Q: The target is the bacterial thiosulfate sulfurtransferase GlpE: MSTFKHLSVDQAQQLLQDDNCQIVDIRDQQSYSLNHIEGATHLHNENVAGFVDAADKNAPLIVYCYHGNSSQGAAQYFANQGFAEVYSMDGGFEQWRQLYPSVSDN

The starting antibody Fv is: VH: QVQLLESGAVLARPGTSVKISCKASGFTFGEYGMHWVKQRPGQGLEWIGGNYNPLFPAMYDPKFQGRVTITADTSTSTVFMELSSLRSEDTAVYYCARDAQSSLDYWGQGTLVTVSS VL: DIQMTQSPSSLSASVGDRVTITCKASQDIYNDVSWYQQKPEKAPKSLIYYTDRLEDGVPSRFSGSGSGTDYTLTISSLQPEDFATYYCLQDYSSPLTFGGGTKVEIK

A: All structures and outcomes here are computed, not measured.

Q: Numbering sequentially along the heavy chain (HC) and light chain (LC), is the predicted effect of HC F56L on affinity positive, negative, or null?

A: Negative. In CDR-H2, Phe56 nestles among the target's Ile26, Ala74, Tyr77 and Phe78. Leucine is also hydrophobic, but may be too small to fill this patch, and the variant cannot be placed reliably. The starting design remains the template.

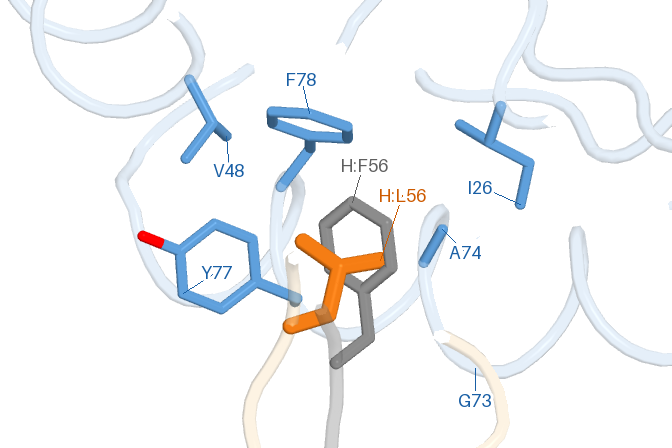
HC F56L near target Ile26, Ala74, Tyr77 and Phe78, with the old side chain gray, the new one orange and the target's residues blue. Here and below, any dashes link polar atoms that lie close in one sampled model; the text follows the consensus of the predictions, so the two can differ.

Q: Could LC Y50H give the binder a tighter hold on the target?

A: No, the predicted hold stays similar, so the template stands. Tyr50 in CDR-L2 only grazes target His67, and histidine finds no lasting partner. HC Ser102 also loses touch with His67, at little apparent cost.

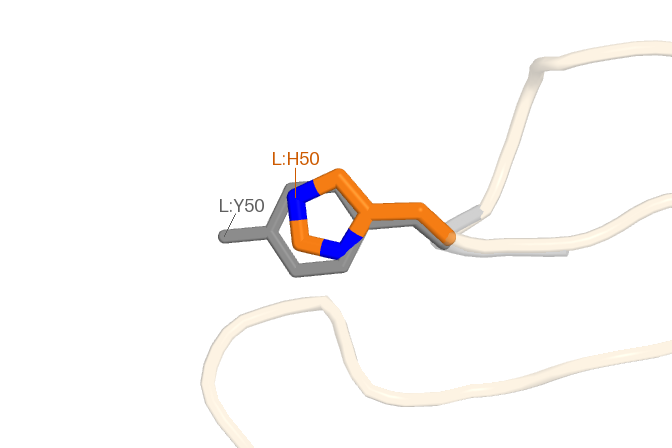
LC Y50H, with the old binder laid onto the new pose and no target residue close enough to draw.

Q: Is HC F56Y expected to be affinity-enhancing or affinity-reducing?

A: Expected to be reducing, and it is dropped. Tyrosine keeps the ring but adds a hydroxyl, which may be hard to bury against target Ile26 and Phe78. That is an inference, since the variant's pose is uncertain.

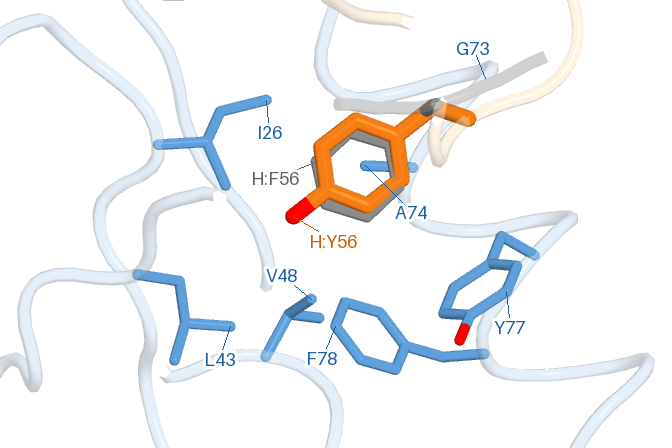
HC F56Y near target Ile26, Ala74, Tyr77 and Phe78.

Q: Would you expect LC R53K, S94T and L96F together to destabilise the complex?

A: Yes, it is likely destabilised, so the template stays. Arg53 in CDR-L2 has no regular partner, while Ser94 and Leu96 in CDR-L3 brush target Gln72 and Asn69. Added bulk could crowd that helix, but with no dependable pose, no single replacement can be blamed.

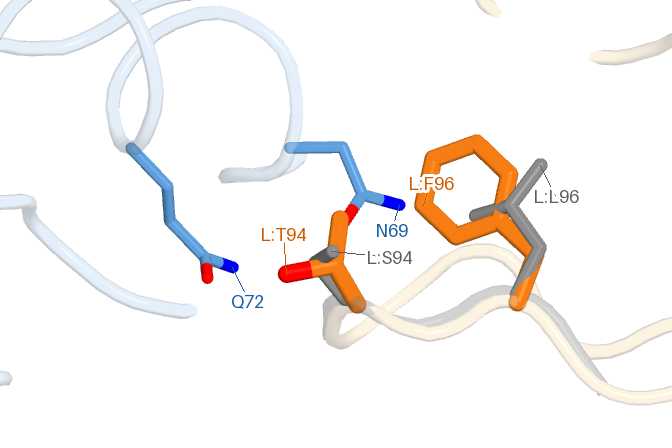
LC S94T and L96F, laid onto the earlier pose, near target Asn69 and Gln72.

Q: Predict the direction in which LC Y30S shifts affinity.

A: Neither direction; affinity is likely unchanged, though the variant's placement is doubtful. Tyr30 in CDR-L1 makes no persistent contact, so its ring may be dispensable. The template is unchanged.

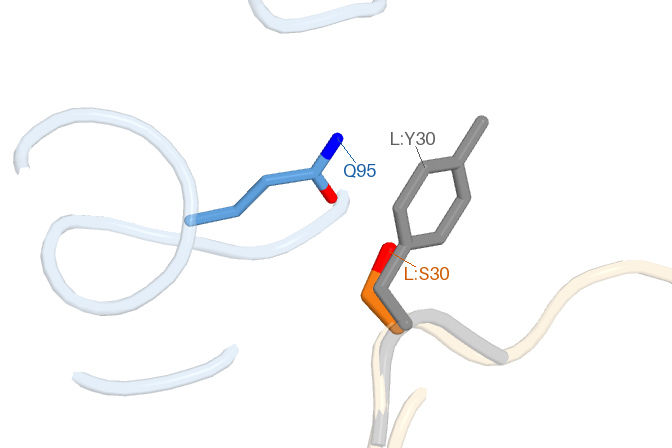
LC Y30S, laid onto the earlier pose, near target Gln95.

Q: What is your verdict on HC L55A with LC Y92R and S94A: a help, a hindrance, or neither for binding?

A: A predicted hindrance, and none is kept. In the template, HC Leu55 lies against target His44 and Asn45, LC Tyr92 against Asp90, and LC Ser94 just reaches Gln72. Alanine offers less surface, and although arginine could in principle pair with Asp90, no trustworthy pose emerges to show it.

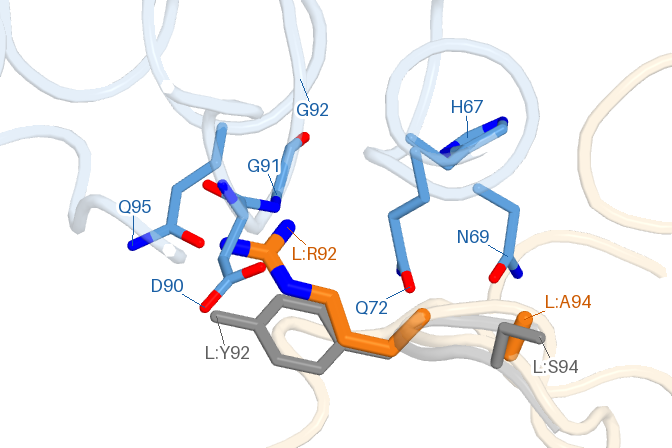
LC Y92R and S94A, laid onto the earlier pose, near target Gln72 and Asp90.

Q: Is the predicted effect of HC S102D with LC S93H and S94I positive, negative, or null?

A: Positive, and this variant becomes the template. Both LC serines only skim the target. Now His93 rests against and hydrogen-bonds to target His6, and Ile94 leans on Gln72, suggesting that longer side chains bridge a gap. HC Leu55 also reaches target Val48. In CDR-H3, Asp102 trades serine's contact with target His67 for faint ones with His67 and Asn69. This variant alone cannot divide the credit.

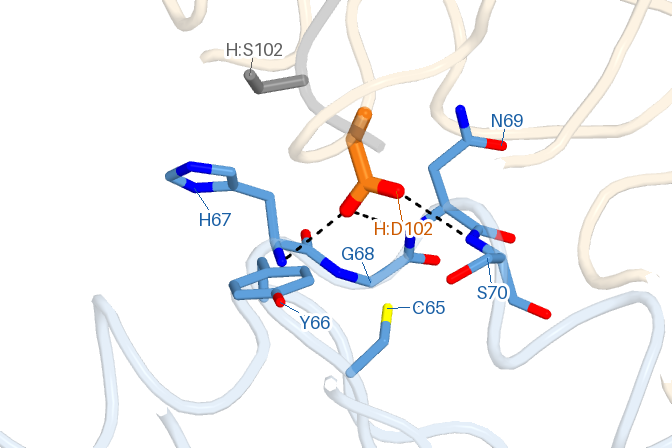
HC S102D near target His67 and Asn69, with the old binder laid onto the new pose.

Q: Could LC D91Q tighten the hold?

A: No, the modelled hold stays similar, and Asp91 is retained. This CDR-L3 aspartate hydrogen-bonds to target Asn69, which the longer, neutral glutamine hardly reaches. The bond therefore seems inessential.

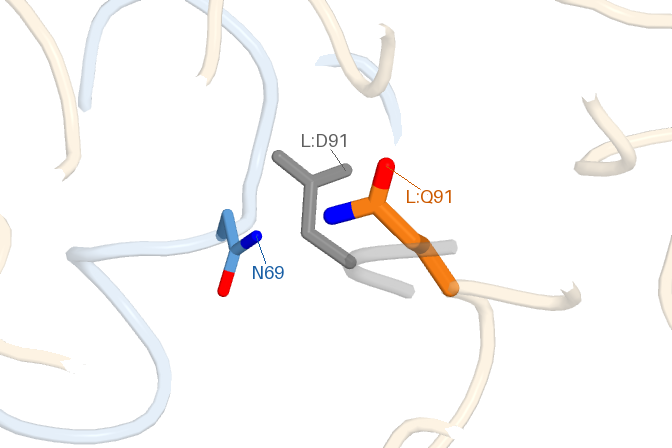
LC D91Q beside target Asn69.

Q: Is HC L55I expected to enhance or reduce affinity?

A: Expected to do neither, so Leu55 stays. Isoleucine keeps target Asn45 and Val48 but lets go of His44. Elsewhere, LC Asp32 meets target His67, LC His93 loses its bond to target His6, and LC Arg53 nears the like-charged target Arg97. Gains and losses may cancel.

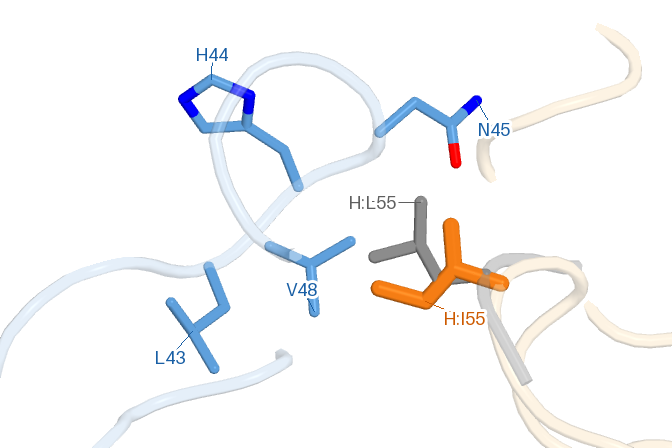
HC L55I near target His44, Asn45 and Val48.

Q: Would you expect HC Y52H to destabilise the complex?

A: No, it is likely stabilised, by a large margin, and this is the new template. Both rings sit in CDR-H2 against target Asn69 and Ser70. The differences appear elsewhere: LC His93 gains contact with target Asp90, and LC Ile94 a backbone hydrogen bond to Gln72, while HC Asn53 loses its bond to the target's Ile26 backbone. The smaller, polar ring may suit these polar helix residues and let CDR-L3 settle closer.

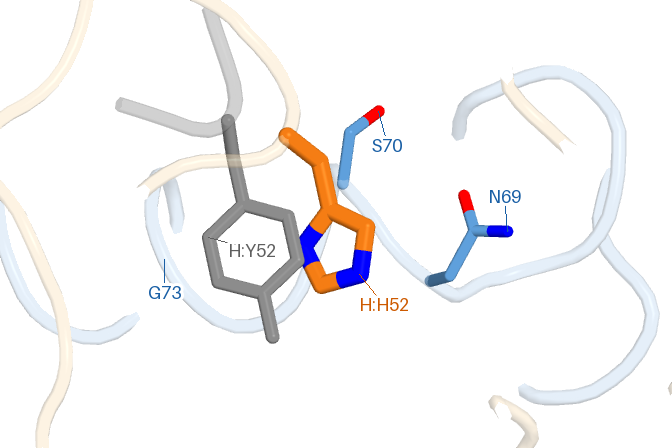
HC Y52H near target Asn69, Ser70 and Gly73.

Q: Which way do HC L55V, LC Y50H and LC D91N together shift predicted affinity?

A: Sharply downward, so the template holds. LC His50 adds a hydrogen bond to the existing contact with target His67, and LC Asn91 bonds to Asn69, which aspartate now only brushes. However, HC Val55 touches target Asn45 and Val48 instead of His44 and Asn45, while LC His93 and Ile94 lose their packing against Asp90 and Gln72. The new bonds apparently cannot compensate, though the responsible replacement is unclear.

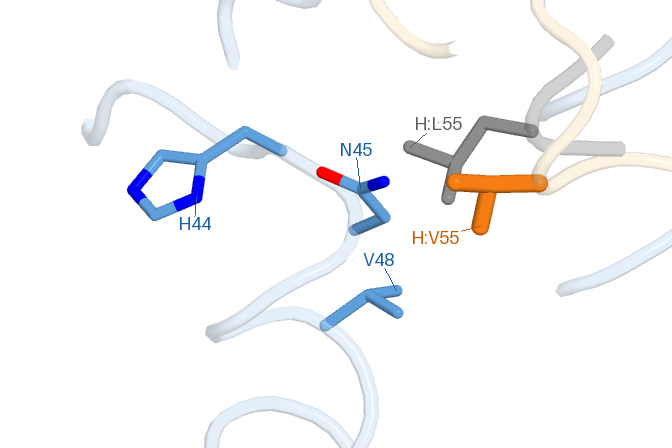
HC L55V near target His44, Asn45 and Val48.

Q: And your verdict on LC Y30L: help, hindrance, or neither?

A: A predicted help, and it joins the template. Tyrosine now grazes target Gln95, and leucine lightly touches both Gln95 and Gly91. HC Asp102 also gains closer contact with target His67. Such faint local contacts do not really explain the improvement.

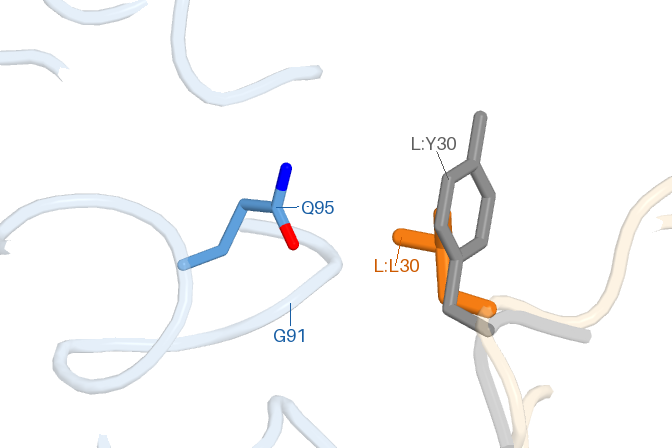
LC Y30L near target Gly91 and Gln95.

Q: Is the computed effect of HC F56I on affinity positive, negative, or null?

A: Strongly negative, so Phe56 stays. Its ring covers target Ile26, Ala74 and Tyr77, whereas the isoleucine variant has no reliable pose. Taken with leucine and tyrosine, this suggests the patch needs a flat, wholly nonpolar ring.

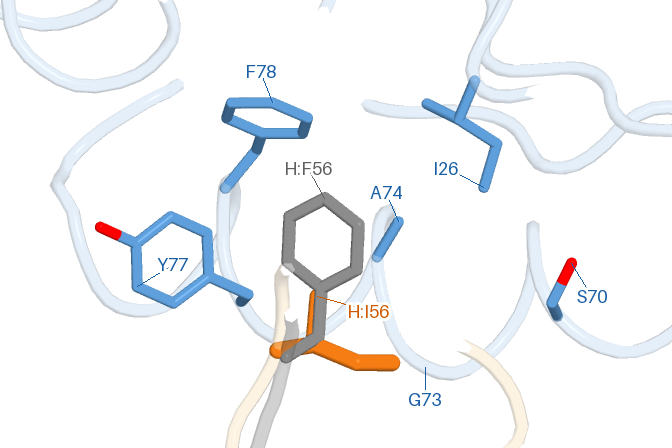
HC F56I near target Ile26, Ala74, Tyr77 and Phe78.

Q: Could HC H52F give a tighter hold?

A: No, a looser hold is predicted, and His52 remains. Phenylalanine keeps target Ser70 but loses Asn69, and HC Asp102 slips off target His67. Since tyrosine also trails histidine, a six-membered ring may be too bulky here.

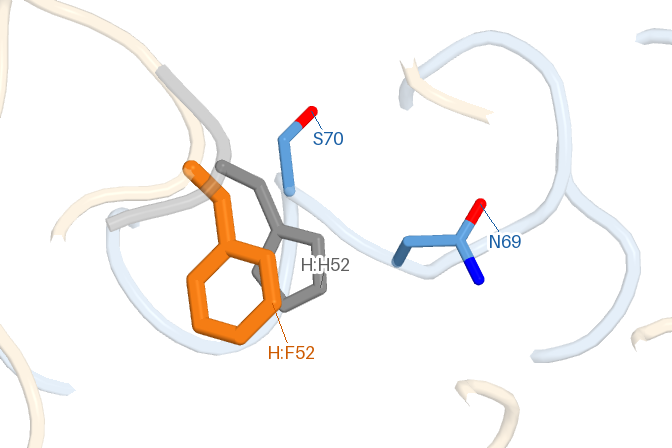
HC H52F near target Asn69 and Ser70.

Q: Are HC P54L and D102S with LC H93S expected to enhance or reduce affinity?

A: Expected to reduce it greatly; the template is kept. Neither residue at HC position 54 engages the target consistently. HC Ser102 bonds to target Asn69 in place of aspartate's bond to His67. LC Ser93 forfeits histidine's hydrogen bonds to target His6 and Asp90, although LC Tyr92 picks up one to Asp90. HC Gln101 also loses its backbone bond to Asn69. Several polar links go together, so the cause is not isolated.

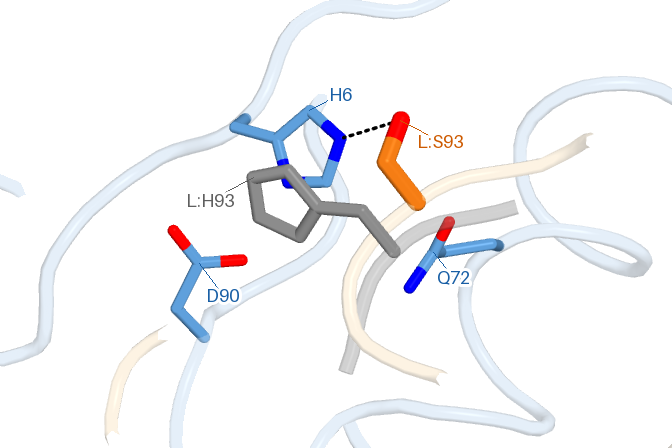
LC H93S near target His6, Gln72 and Asp90.

Q: Would you expect HC D102L with LC D32E and D91E to destabilise the complex?

A: Yes, it is likely much less stable, and all are discarded. These aspartates surround target His67 and Asn69. Leucine cannot reproduce HC Asp102's hydrogen bond to His67, and the longer glutamates may crowd the site. The pose is too uncertain to confirm either idea.

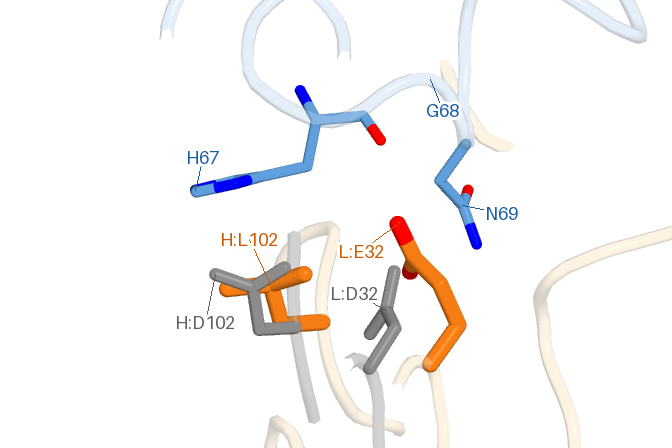
HC D102L and LC D32E near target His67, Gly68 and Asn69.

Q: Predict the direction in which LC H93S alone shifts affinity.

A: Downward; affinity likely drops steeply, so His93 stays. Histidine spans target His6 and Asp90, touching and hydrogen-bonding to both, while serine merely grazes Gln72. Hydrogen bonds also vanish from HC Gln101 to target Asn69, HC Asp102 to His67, and LC Ile94 to Gln72. His93 thus appears to steady the wider interface, and its loss could account for much of the earlier drop involving H93S.

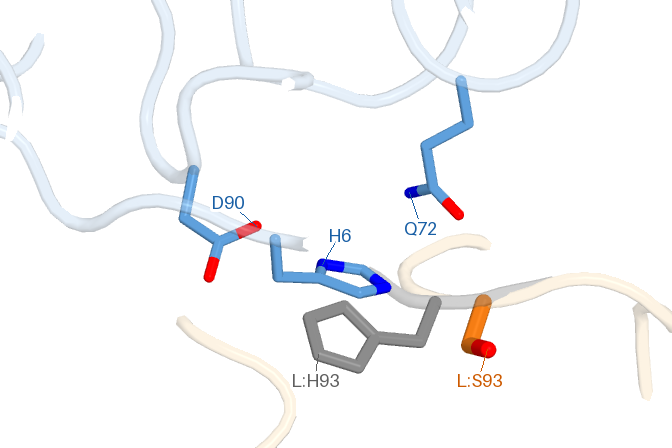
LC H93S alone near target His6, Gln72 and Asp90.

Q: Which design comes out best overall?

A: The template carrying HC Y52H and S102D with LC Y30L, S93H and S94I. It has a confidently modelled interface and is predicted to bind far better than the start.

Its sequence is: VH: QVQLLESGAVLARPGTSVKISCKASGFTFGEYGMHWVKQRPGQGLEWIGGNHNPLFPAMYDPKFQGRVTITADTSTSTVFMELSSLRSEDTAVYYCARDAQDSLDYWGQGTLVTVSS VL: DIQMTQSPSSLSASVGDRVTITCKASQDILNDVSWYQQKPEKAPKSLIYYTDRLEDGVPSRFSGSGSGTDYTLTISSLQPEDFATYYCLQDYHIPLTFGGGTKVEIK

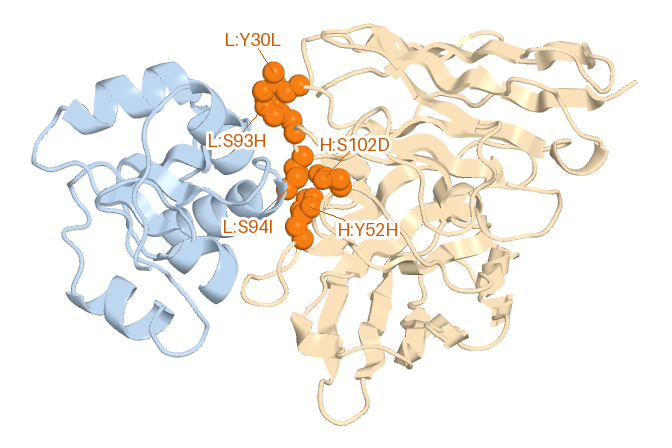
The final complex, with the target pale blue, the binder pale orange and the side chains that differ from the start as orange spheres.

Q: What does this target want from a binder?

A: The predictions favor phenylalanine at HC 56 for the target's hydrophobic patch around Ile26, Ala74 and Tyr77, with leucine or isoleucine at HC 55 beside it. They favor histidine at HC 52 against target Asn69 and Ser70, and at LC 93 to bridge target His6 and Asp90. HC Asp102 at target His67 and LC Ile94 at Gln72 fit well, though neither is tested alone, and leucine is preferred at LC 30 on the rim.

They disfavor aliphatic or hydroxylated substitutes for HC Phe56, larger rings at HC 52, and serine at LC 93. Extra hydrogen bonds from LC 50 and 91 offer no predicted advantage when CDR-L3 loses its packing.